Substitutions in a nanobody designed against an Lrp/AsnC family regulator

The starting design is a 116-residue nanobody (VHH) modelled against a helical patch on an Lrp/AsnC family transcriptional regulator from the TACK group. All structures and outcomes here are computed predictions about the interface, and none has been checked by experiment.

The target, possibly a single domain of the protein: MPVSAYVFIRTSPGKARDVAKAVSGIEGVKSAHAVTGRFDVIAFVEVPDMAALGDLVLSKIHGVEGVSSSETSIAV

The starting nanobody: EVQLVESGGGLVQPGRSLTLSCAASGFTVSTYFMGWYRQAPGKQRELVAAIYGGSTYYADSVKGRFTISRDNAKNSIYLQMNSLRPEDTALYYCAAGDLLTGLDYWGQGTQVTVSS

The predicted pose of the binder on its target:
Amino acid sequence: MPVSAYVFIRTSPGKARDVAKAVSGIEGVKSAHAVTGRFDVIAFVEVPDMAALGDLVLSKIHGVEGVSSSETSIAV
Amino acid sequence: EVQLVESGGGLVQPGRSLTLSCAASGFTVSTYFMGWYRQAPGKQRELVAAIYGGSTYYADSVKGRFTISRDNAKNSIYLQMNSLRPEDTALYYCAAGDLLTGLDYWGQGTQVTVSS
């Protein structure tokens, strides 16, 4: 069964829109938006399994220039 | 302090096997995403195999030939690489990551060269 999750991203100052655009282009990311509040970007992702989720977040999303931290909530 | 120490790389002939090891300290391997990545000259770094919880992943190019495993008692992961091909030549990295914090950690890499 595929895994869905929300990834809450903090960015470098002034980078939220650039990060949201870059993240939305990554395979497995269904949507990504710059937001207000404690986080700067929220992404919704769907991947085949937990190992793919780990790679997507820790390698692909964090590989985007301007991403400083993230927290992931797995959808149930 | 988190540390990842890879070993087991070397020069081998096509069709042979190698086992890479990654010893971790500063965290428990069973609770983190753990992955083997490789980077060949002139190419982007790619995920080869990963383990997270009860879940494993393999790149299509290595399925059936490579096996990732985890030994919780030794706080280590391994990559068994069978039927090696020249295309497997790369610098292989162990990586660990915590989804709750977004922090990731990388080893220095171990070179695997497959050549006659």
């Amino acid at each position: 069964m595929p895994v869905s999750a929300y990834v809450f991203i903090r960015t470098s100052p002034g980078k939220a829109r650039d990060v949201a655009k870059a993240v939305s282009g990554i395979e497995g990311v269904k949507s990504a938006h710059a937001v207000t509040g404690r986080f700067d970007v929220i992404a919704f992702v769907e991947v085949p399994d937990m190992a793919a989720l780990g790679d997507l977040v820790l390698s692909k999303i964090h590989g985007v220039e301007g991403v400083s931290s993230s927290e992931t909530s797995i959808a149930v | 302090e988190v540390q990842l120490v890879e070993s087991g790389g070397g020069l081998v002939q096509p069709g042979r096997s190698l086992t890479l090891s990654c010893a971790a300290s500063g965290f428990t391997v069973s609770t983190y995403f753990m992955g083997w990545y490789r980077q060949a000259p002139g190419k982007q770094r790619e995920l080869v195999a990963a383990i997270y919880g009860g879940s494993t992943y393999y790149a299509d190019s290595v399925k059936g030939r490579f096996t990732i495993s985890r030994d919780n008692a030794k706080n280590s992961i391994y990559l068994q690489m069978n039927s090696l091909r020249p295309e497997d030549t790369a610098l292989y990295y162990c990586a660990a990551g915590d989804l709750l914090t977004g922090l990731d950690y990388w080893g220095q890499g171990t070179q695997v060269t497959v050549s006659s």

Numbering runs sequentially along each chain and follows no antibody scheme. Binder Phe33 in CDR1 lies against target Gly54, Asp55 and Leu58. Tyr52 in CDR2 covers target Met50 and Ala51, while Leu99 in CDR3 nestles among target Leu53, Gly54, Val57 and Leu58. From the framework, Tyr37 hydrogen-bonds to target Asp55 and touches Ser59, and Leu47 rests against the same aspartate. Each variant is made from the best design so far, called the parent, and compared with it.

With Tyr52Lys in CDR2, predicted affinity decreases. The parent's ring lies over target Met50 and Ala51, whereas the variant cannot be placed on the target with confidence. A flexible, charged lysine is probably a poor replacement for a flat ring on this nonpolar surface.

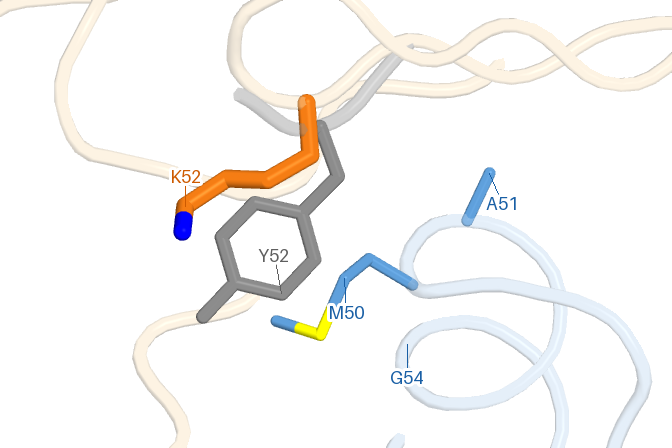
Tyr52Lys overlaid on the parent's pose, with the old side chain in gray, the new one in orange, and target Met50, Ala51 and Gly54 in blue. Only one of the repeated predictions is pictured each time, with dashes for its possible hydrogen bonds; the text counts only contacts that most of the models share.

The CDR3 pair Gly102Phe and Asp104Glu is disfavored by the calculation. In the parent, Gly102 grazes target Leu58, His62 and Ser70, and Asp104 only just reaches Leu58. The variant has no reliable pose. A phenyl ring may crowd the loop where glycine fits, but this pair alone cannot show which substitution is responsible.

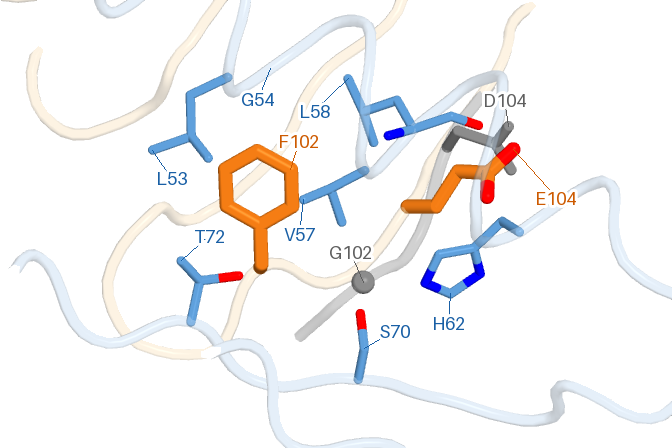
Gly102Phe and Asp104Glu, with target residues including Leu58, His62 and Ser70.

Thr101Asp together with Gly102Thr comes out behind in the prediction. Both original residues skim the target strand around Ser70, and the variant's placement is uncertain. Position 102 may need glycine's small size or backbone freedom, although the new charge at 101 could also matter.

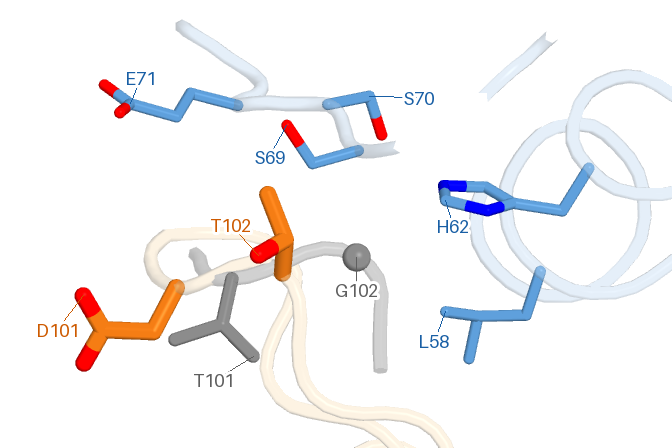
Thr101Asp and Gly102Thr, with target Leu58, His62, Ser69, Ser70 and Glu71.

A variant carrying Gly97Ala and Leu103Ile, both in CDR3, is expected to be a weaker binder. Each parent residue makes only glancing contact with target Leu58, and the variant yields no dependable model, so the contacts do not explain the result. An altered loop shape is one possibility.

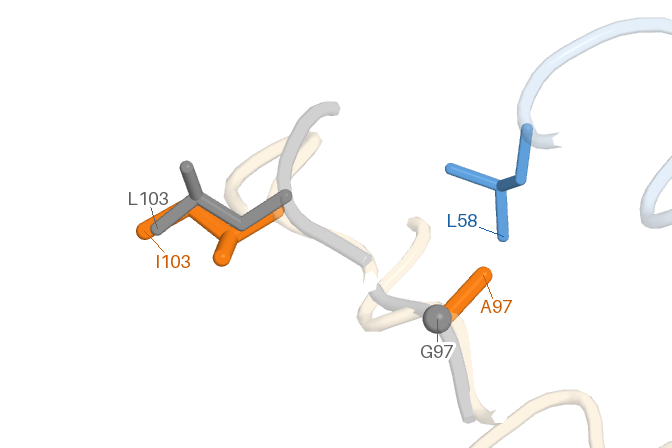
Gly97Ala and Leu103Ile overlaid on the parent's pose, with target Leu58.

When Phe33Leu is combined with Gly97Phe, predicted affinity falls. The pair removes the ring lying on target Gly54, Asp55 and Leu58 and adds one in CDR3, where glycine scarcely meets Leu58. No convincing pose results, and either the lost packing or the added bulk could be the cause.

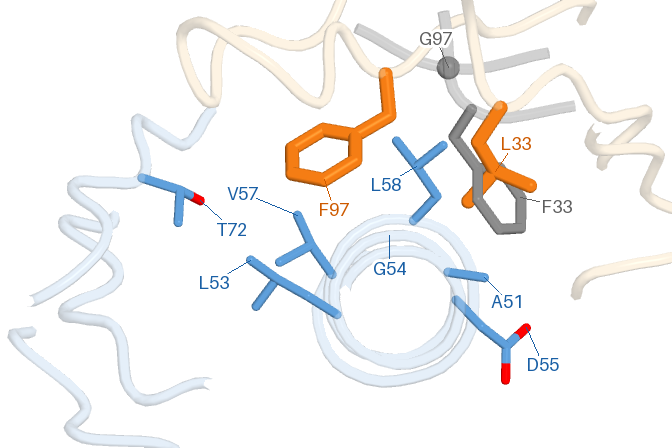
Phe33Leu and Gly97Phe, with target residues including Gly54, Asp55 and Leu58.

Ser55Thr in CDR2 with Leu99Gln in CDR3 is disfavored by the calculation. Binder Ser55 only brushes target Asp49, Met50 and Ala51, but Leu99 sits among the hydrophobic side chains of target Leu53, Val57 and Leu58. The variant cannot be positioned reliably. A polar amide would plausibly be costly in that patch, though its effect is not separated from the threonine's.

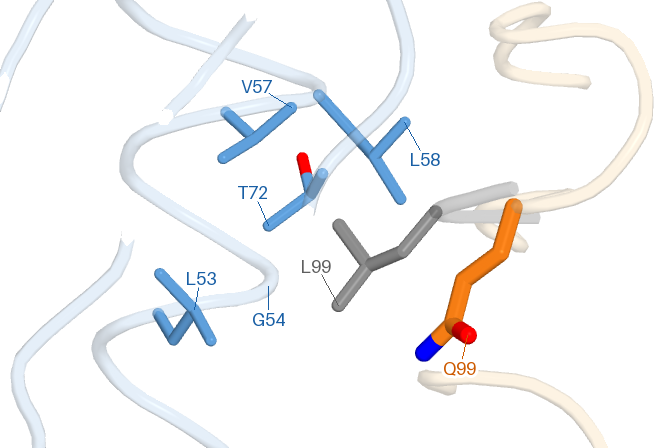
Leu99Gln overlaid on the parent's pose, with target Leu53, Gly54, Val57, Leu58 and Thr72.

With Asp104Glu alone, predicted affinity increases. The aspartate hardly touches target Leu58, while glutamate, one methylene longer, lies against target His62 and hydrogen-bonds to it. The extra reach appears to be useful, and the result points to Gly102Phe as the liability in the earlier pair. This variant replaces the starting design as the parent.

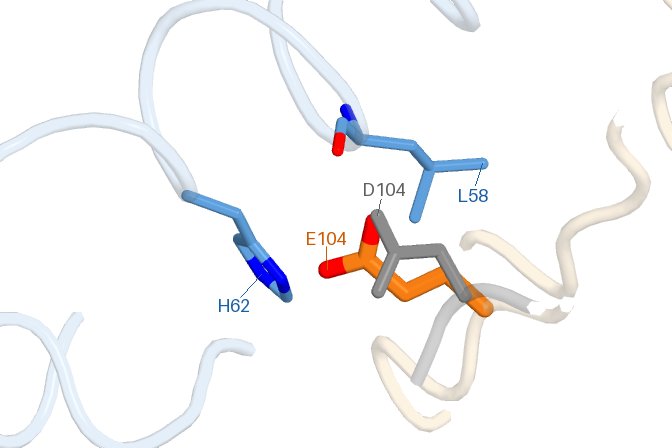
Asp104Glu, with target Leu58 and His62.

Tyr57His in CDR2 comes out ahead in the prediction. Tyrosine makes marginal contact with target Ala51, but histidine settles against Asp49, Ala51 and Ala52 and forms a hydrogen bond to Asp49. The smaller ring seems to fit the start of this helix while offering an NH group to the carboxylate. Although binder Phe33 loses a contact with target Ala51, His57 is carried forward alongside Glu104.

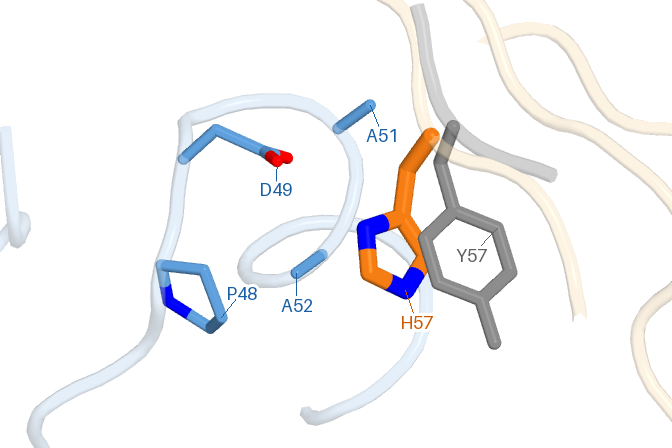
Tyr57His, with target Pro48, Asp49, Ala51 and Ala52.

Glu104Ile leaves predicted affinity about the same. The hydrogen bond to target His62 gives way to nonpolar contact with Leu58, and the two may be of similar worth. The parent keeps Glu104.

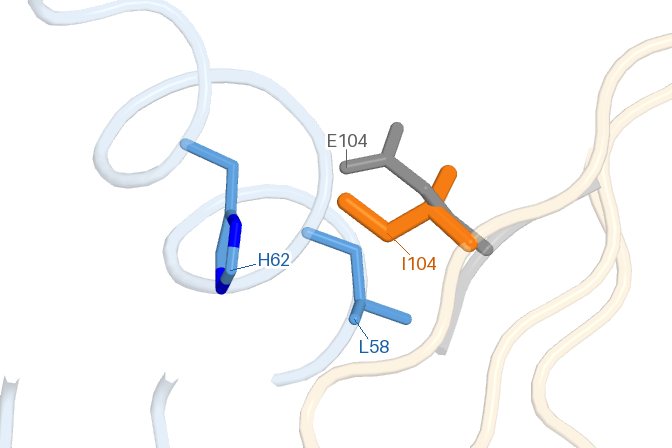
Glu104Ile, with target Leu58 and His62.

With Ser55Gly and Gly102Ser, predicted affinity falls sharply. In the current parent, binder Ser55 touches target Met50 and hydrogen-bonds to Asp49 and the Ala51 backbone; glycine retains only a faint contact with Ala51. At binder position 102, serine still bonds to the backbone of target Ser70, as glycine does, and also presses against Ser70 and His62. Meanwhile, binder Glu104 loses its bond to His62. The missing hydroxyl at 55 and the disturbance around target His62 could both contribute.

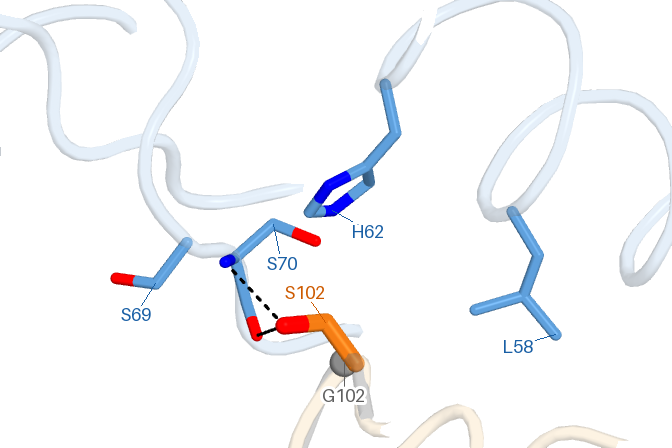
Gly102Ser, with target Leu58, His62, Ser69 and Ser70.

The variant with Tyr32Ala in CDR1 and Glu104Asn is expected to be a stronger binder. Position 32 has no consistent target contact before or after. Asn104 exchanges the bond to target His62 for one to the Leu58 backbone, plausibly because an amide can donate a hydrogen bond to a carbonyl, which a carboxylate cannot. Elsewhere, binder Leu99 gains contact with target Thr72 and loses it with Gly54, the Gly102 backbone bonds to target His62, and Ser55 gives up its bond to target Asp49. Neither substitution can be credited alone, and both enter the parent.

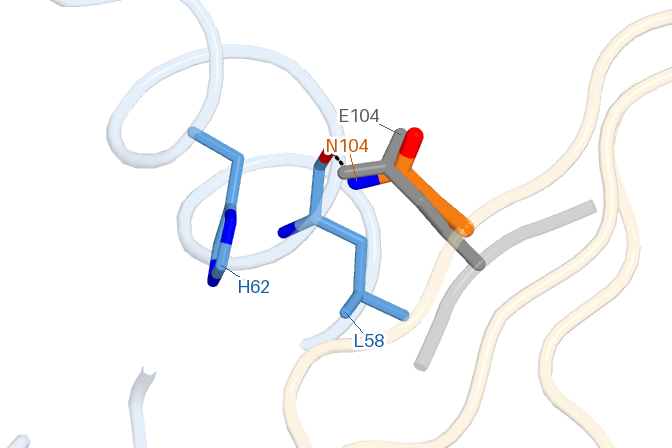
Glu104Asn, with target Leu58 and His62.

With Asp98Trp in CDR3, predicted affinity rises. Both the old and new side chains merely graze target Leu58, so direct contacts do not account for the gain. Removing a negative charge or changing the loop's internal packing might help. Trp98 is kept.

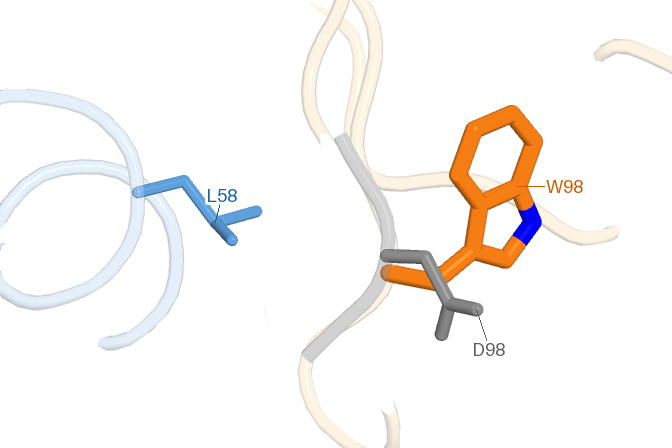
Asp98Trp, with target Leu58.

Tyr52Trp paired with Leu100Arg comes out far behind in the prediction. Tryptophan still meets target Met50 but loses tyrosine's contact with Ala51, suggesting that the larger ring fits less well. Arg100, like the leucine, only skims target Ser70 and Glu71, and it no longer reaches Thr72. These modest contact changes do not fully explain so large a drop or assign it to one substitution.

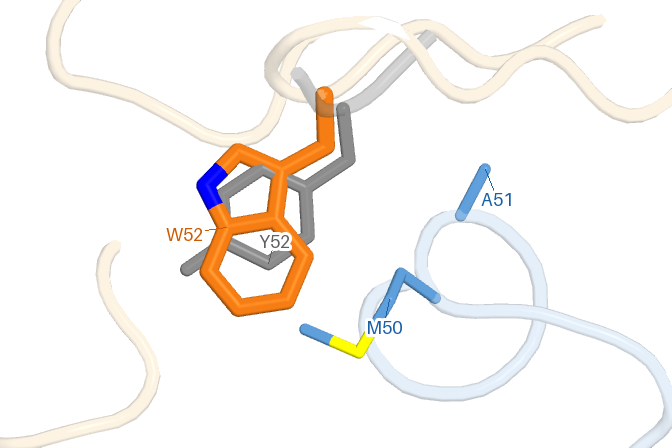
Tyr52Trp, with target Met50 and Ala51.

His57Tyr and Asn104Asp, which restore the starting residues at both positions, are strongly disfavored by the calculation. They remove the side chains that bond to target Asp49 and the Leu58 backbone, and no trustworthy pose remains. This agrees with the earlier gains at these positions, though the share of each is unknown.

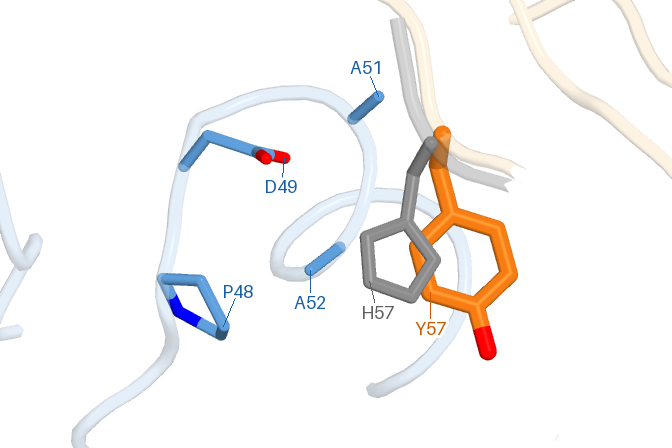
His57Tyr, with target Pro48, Asp49, Ala51 and Ala52.

When Leu100Lys and Leu103Ala are made together in CDR3, predicted affinity increases. Both positions stay at the fringe of the interface, 100 near target Ser70 and Glu71 and 103 near target Leu58. The gains appear elsewhere: binder Thr101 forms a main-chain hydrogen bond with the backbone of target Ser70, and His57 reaches target Pro48. Replacing the leucines may let the loop lie better along the target strand. Both substitutions pass into the parent.

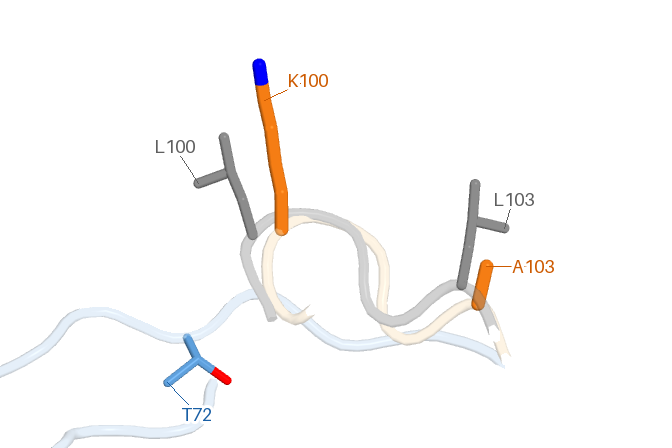
Leu100Lys and Leu103Ala, with target Thr72.

Ala50Trp in CDR2 with Asn104Tyr gives a variant expected to be a much weaker binder. In the parent, Ala50 lightly touches target Ala51 and Asn104 bonds to the target Leu58 backbone. The variant has no well-defined placement. Tryptophan may be too large for the space facing the helix, and tyrosine may be unable to reproduce the short amide's bond.

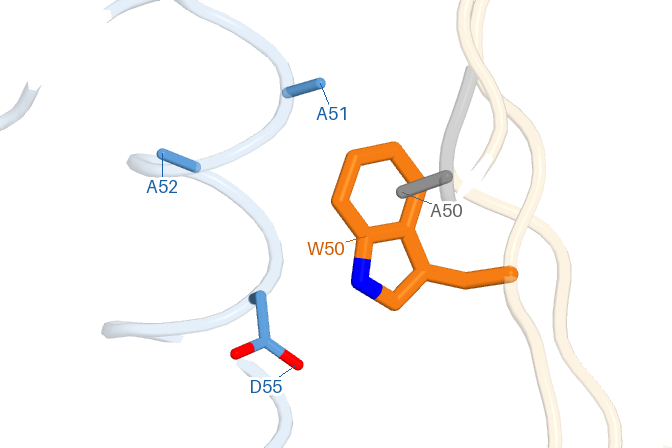
Ala50Trp, with target Ala51, Ala52 and Asp55.

With Phe33Leu on its own, predicted affinity decreases steeply. The parent's ring spans target Gly54, Asp55 and Leu58, and with leucine the complex cannot be modelled confidently. Because glycine has no side chain, it leaves a flat spot on a helix that an aromatic ring can cover well. Leucine is also hydrophobic, so shape and size probably matter here.

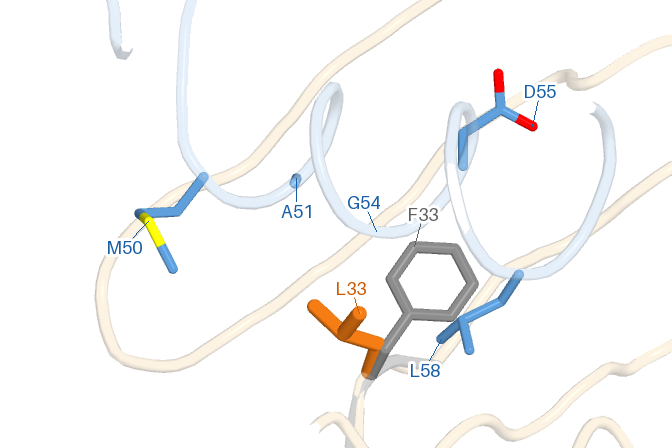
Phe33Leu overlaid on the parent's pose, with target residues including Gly54, Asp55 and Leu58.

Phe33Arg comes out far behind in the prediction. Arginine could in principle pair with target Asp55, but no credible pose emerges to support that. A charged group seems unable to replace the ring over target Gly54 and Leu58, and the parent is unchanged.

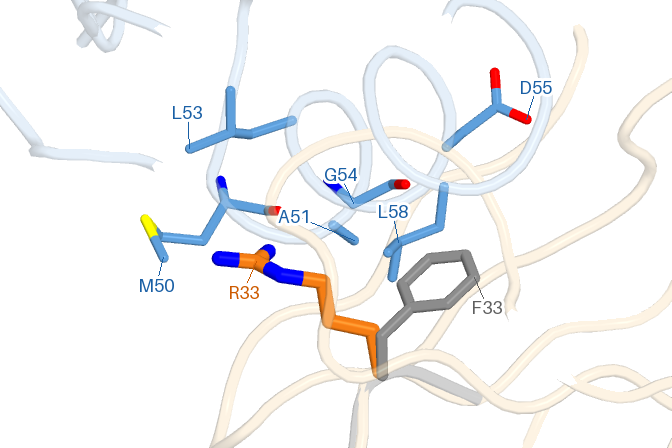
Phe33Arg overlaid on the parent's pose, with target residues including Gly54, Asp55 and Leu58.

The best design overall carries Tyr32Ala, Tyr57His, Asp98Trp, Leu100Lys, Leu103Ala and Asp104Asn. Its interface is modelled with confidence, and its predicted affinity is far above that of the starting design.

The final sequence: EVQLVESGGGLVQPGRSLTLSCAASGFTVSTAFMGWYRQAPGKQRELVAAIYGGSTHYADSVKGRFTISRDNAKNSIYLQMNSLRPEDTALYYCAAGWLKTGANYWGQGTQVTVSS

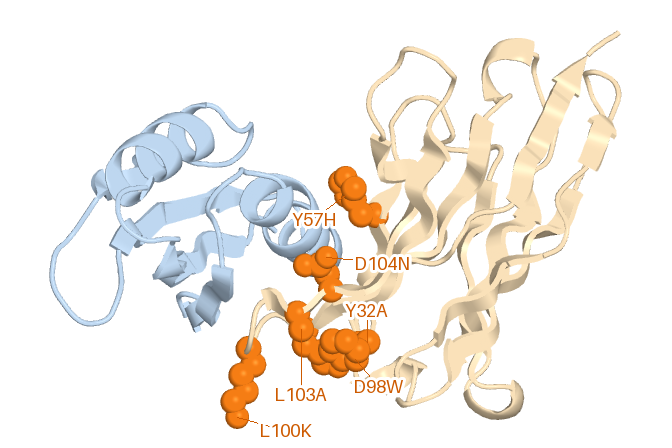
The final complex, with the target in pale blue, the binder in pale orange, and side chains that differ from the start as orange spheres.

Against this target, the predictions favor a closely fitted hydrophobic core on the helix running from Met50 to Leu58. The binder supplies it with Phe33 over target Gly54, Tyr52 on target Met50 and Ala51, and Leu99 against target Leu53, Val57 and Leu58. Single substitutions support the aromatic rings at 33 and 52, while the case for leucine at 99 rests on its contacts and a paired change. Framework Tyr37, Leu47 and Trp106 cover target Asp55 and Ser59 in the final model, though no variant tests them.

Around that core, the calculation favors compact polar side chains and backbone hydrogen bonds. Binder Ser55 bonds to the main chain of target Met50 and Ala51, His57 to target Asp49, and Asn104 to the main chain of target Leu58. Position 104 is fairly tolerant, since glutamate and isoleucine also serve, though aspartate is less favored. The CDR3 backbone pairs with the target strand, Leu99 with Thr72 and both Thr101 and Gly102 with Ser70. Binder Trp98 is favored despite little direct contact, as are Ala32, Lys100 and Ala103 in the combinations tried.

The predictions argue against leucine or arginine at binder position 33 and lysine at 52. With less certainty, because the evidence comes from pairs, they also discourage tryptophan at 50 or 52, a polar residue at 99, and replacing Ser55, Gly97 or Gly102.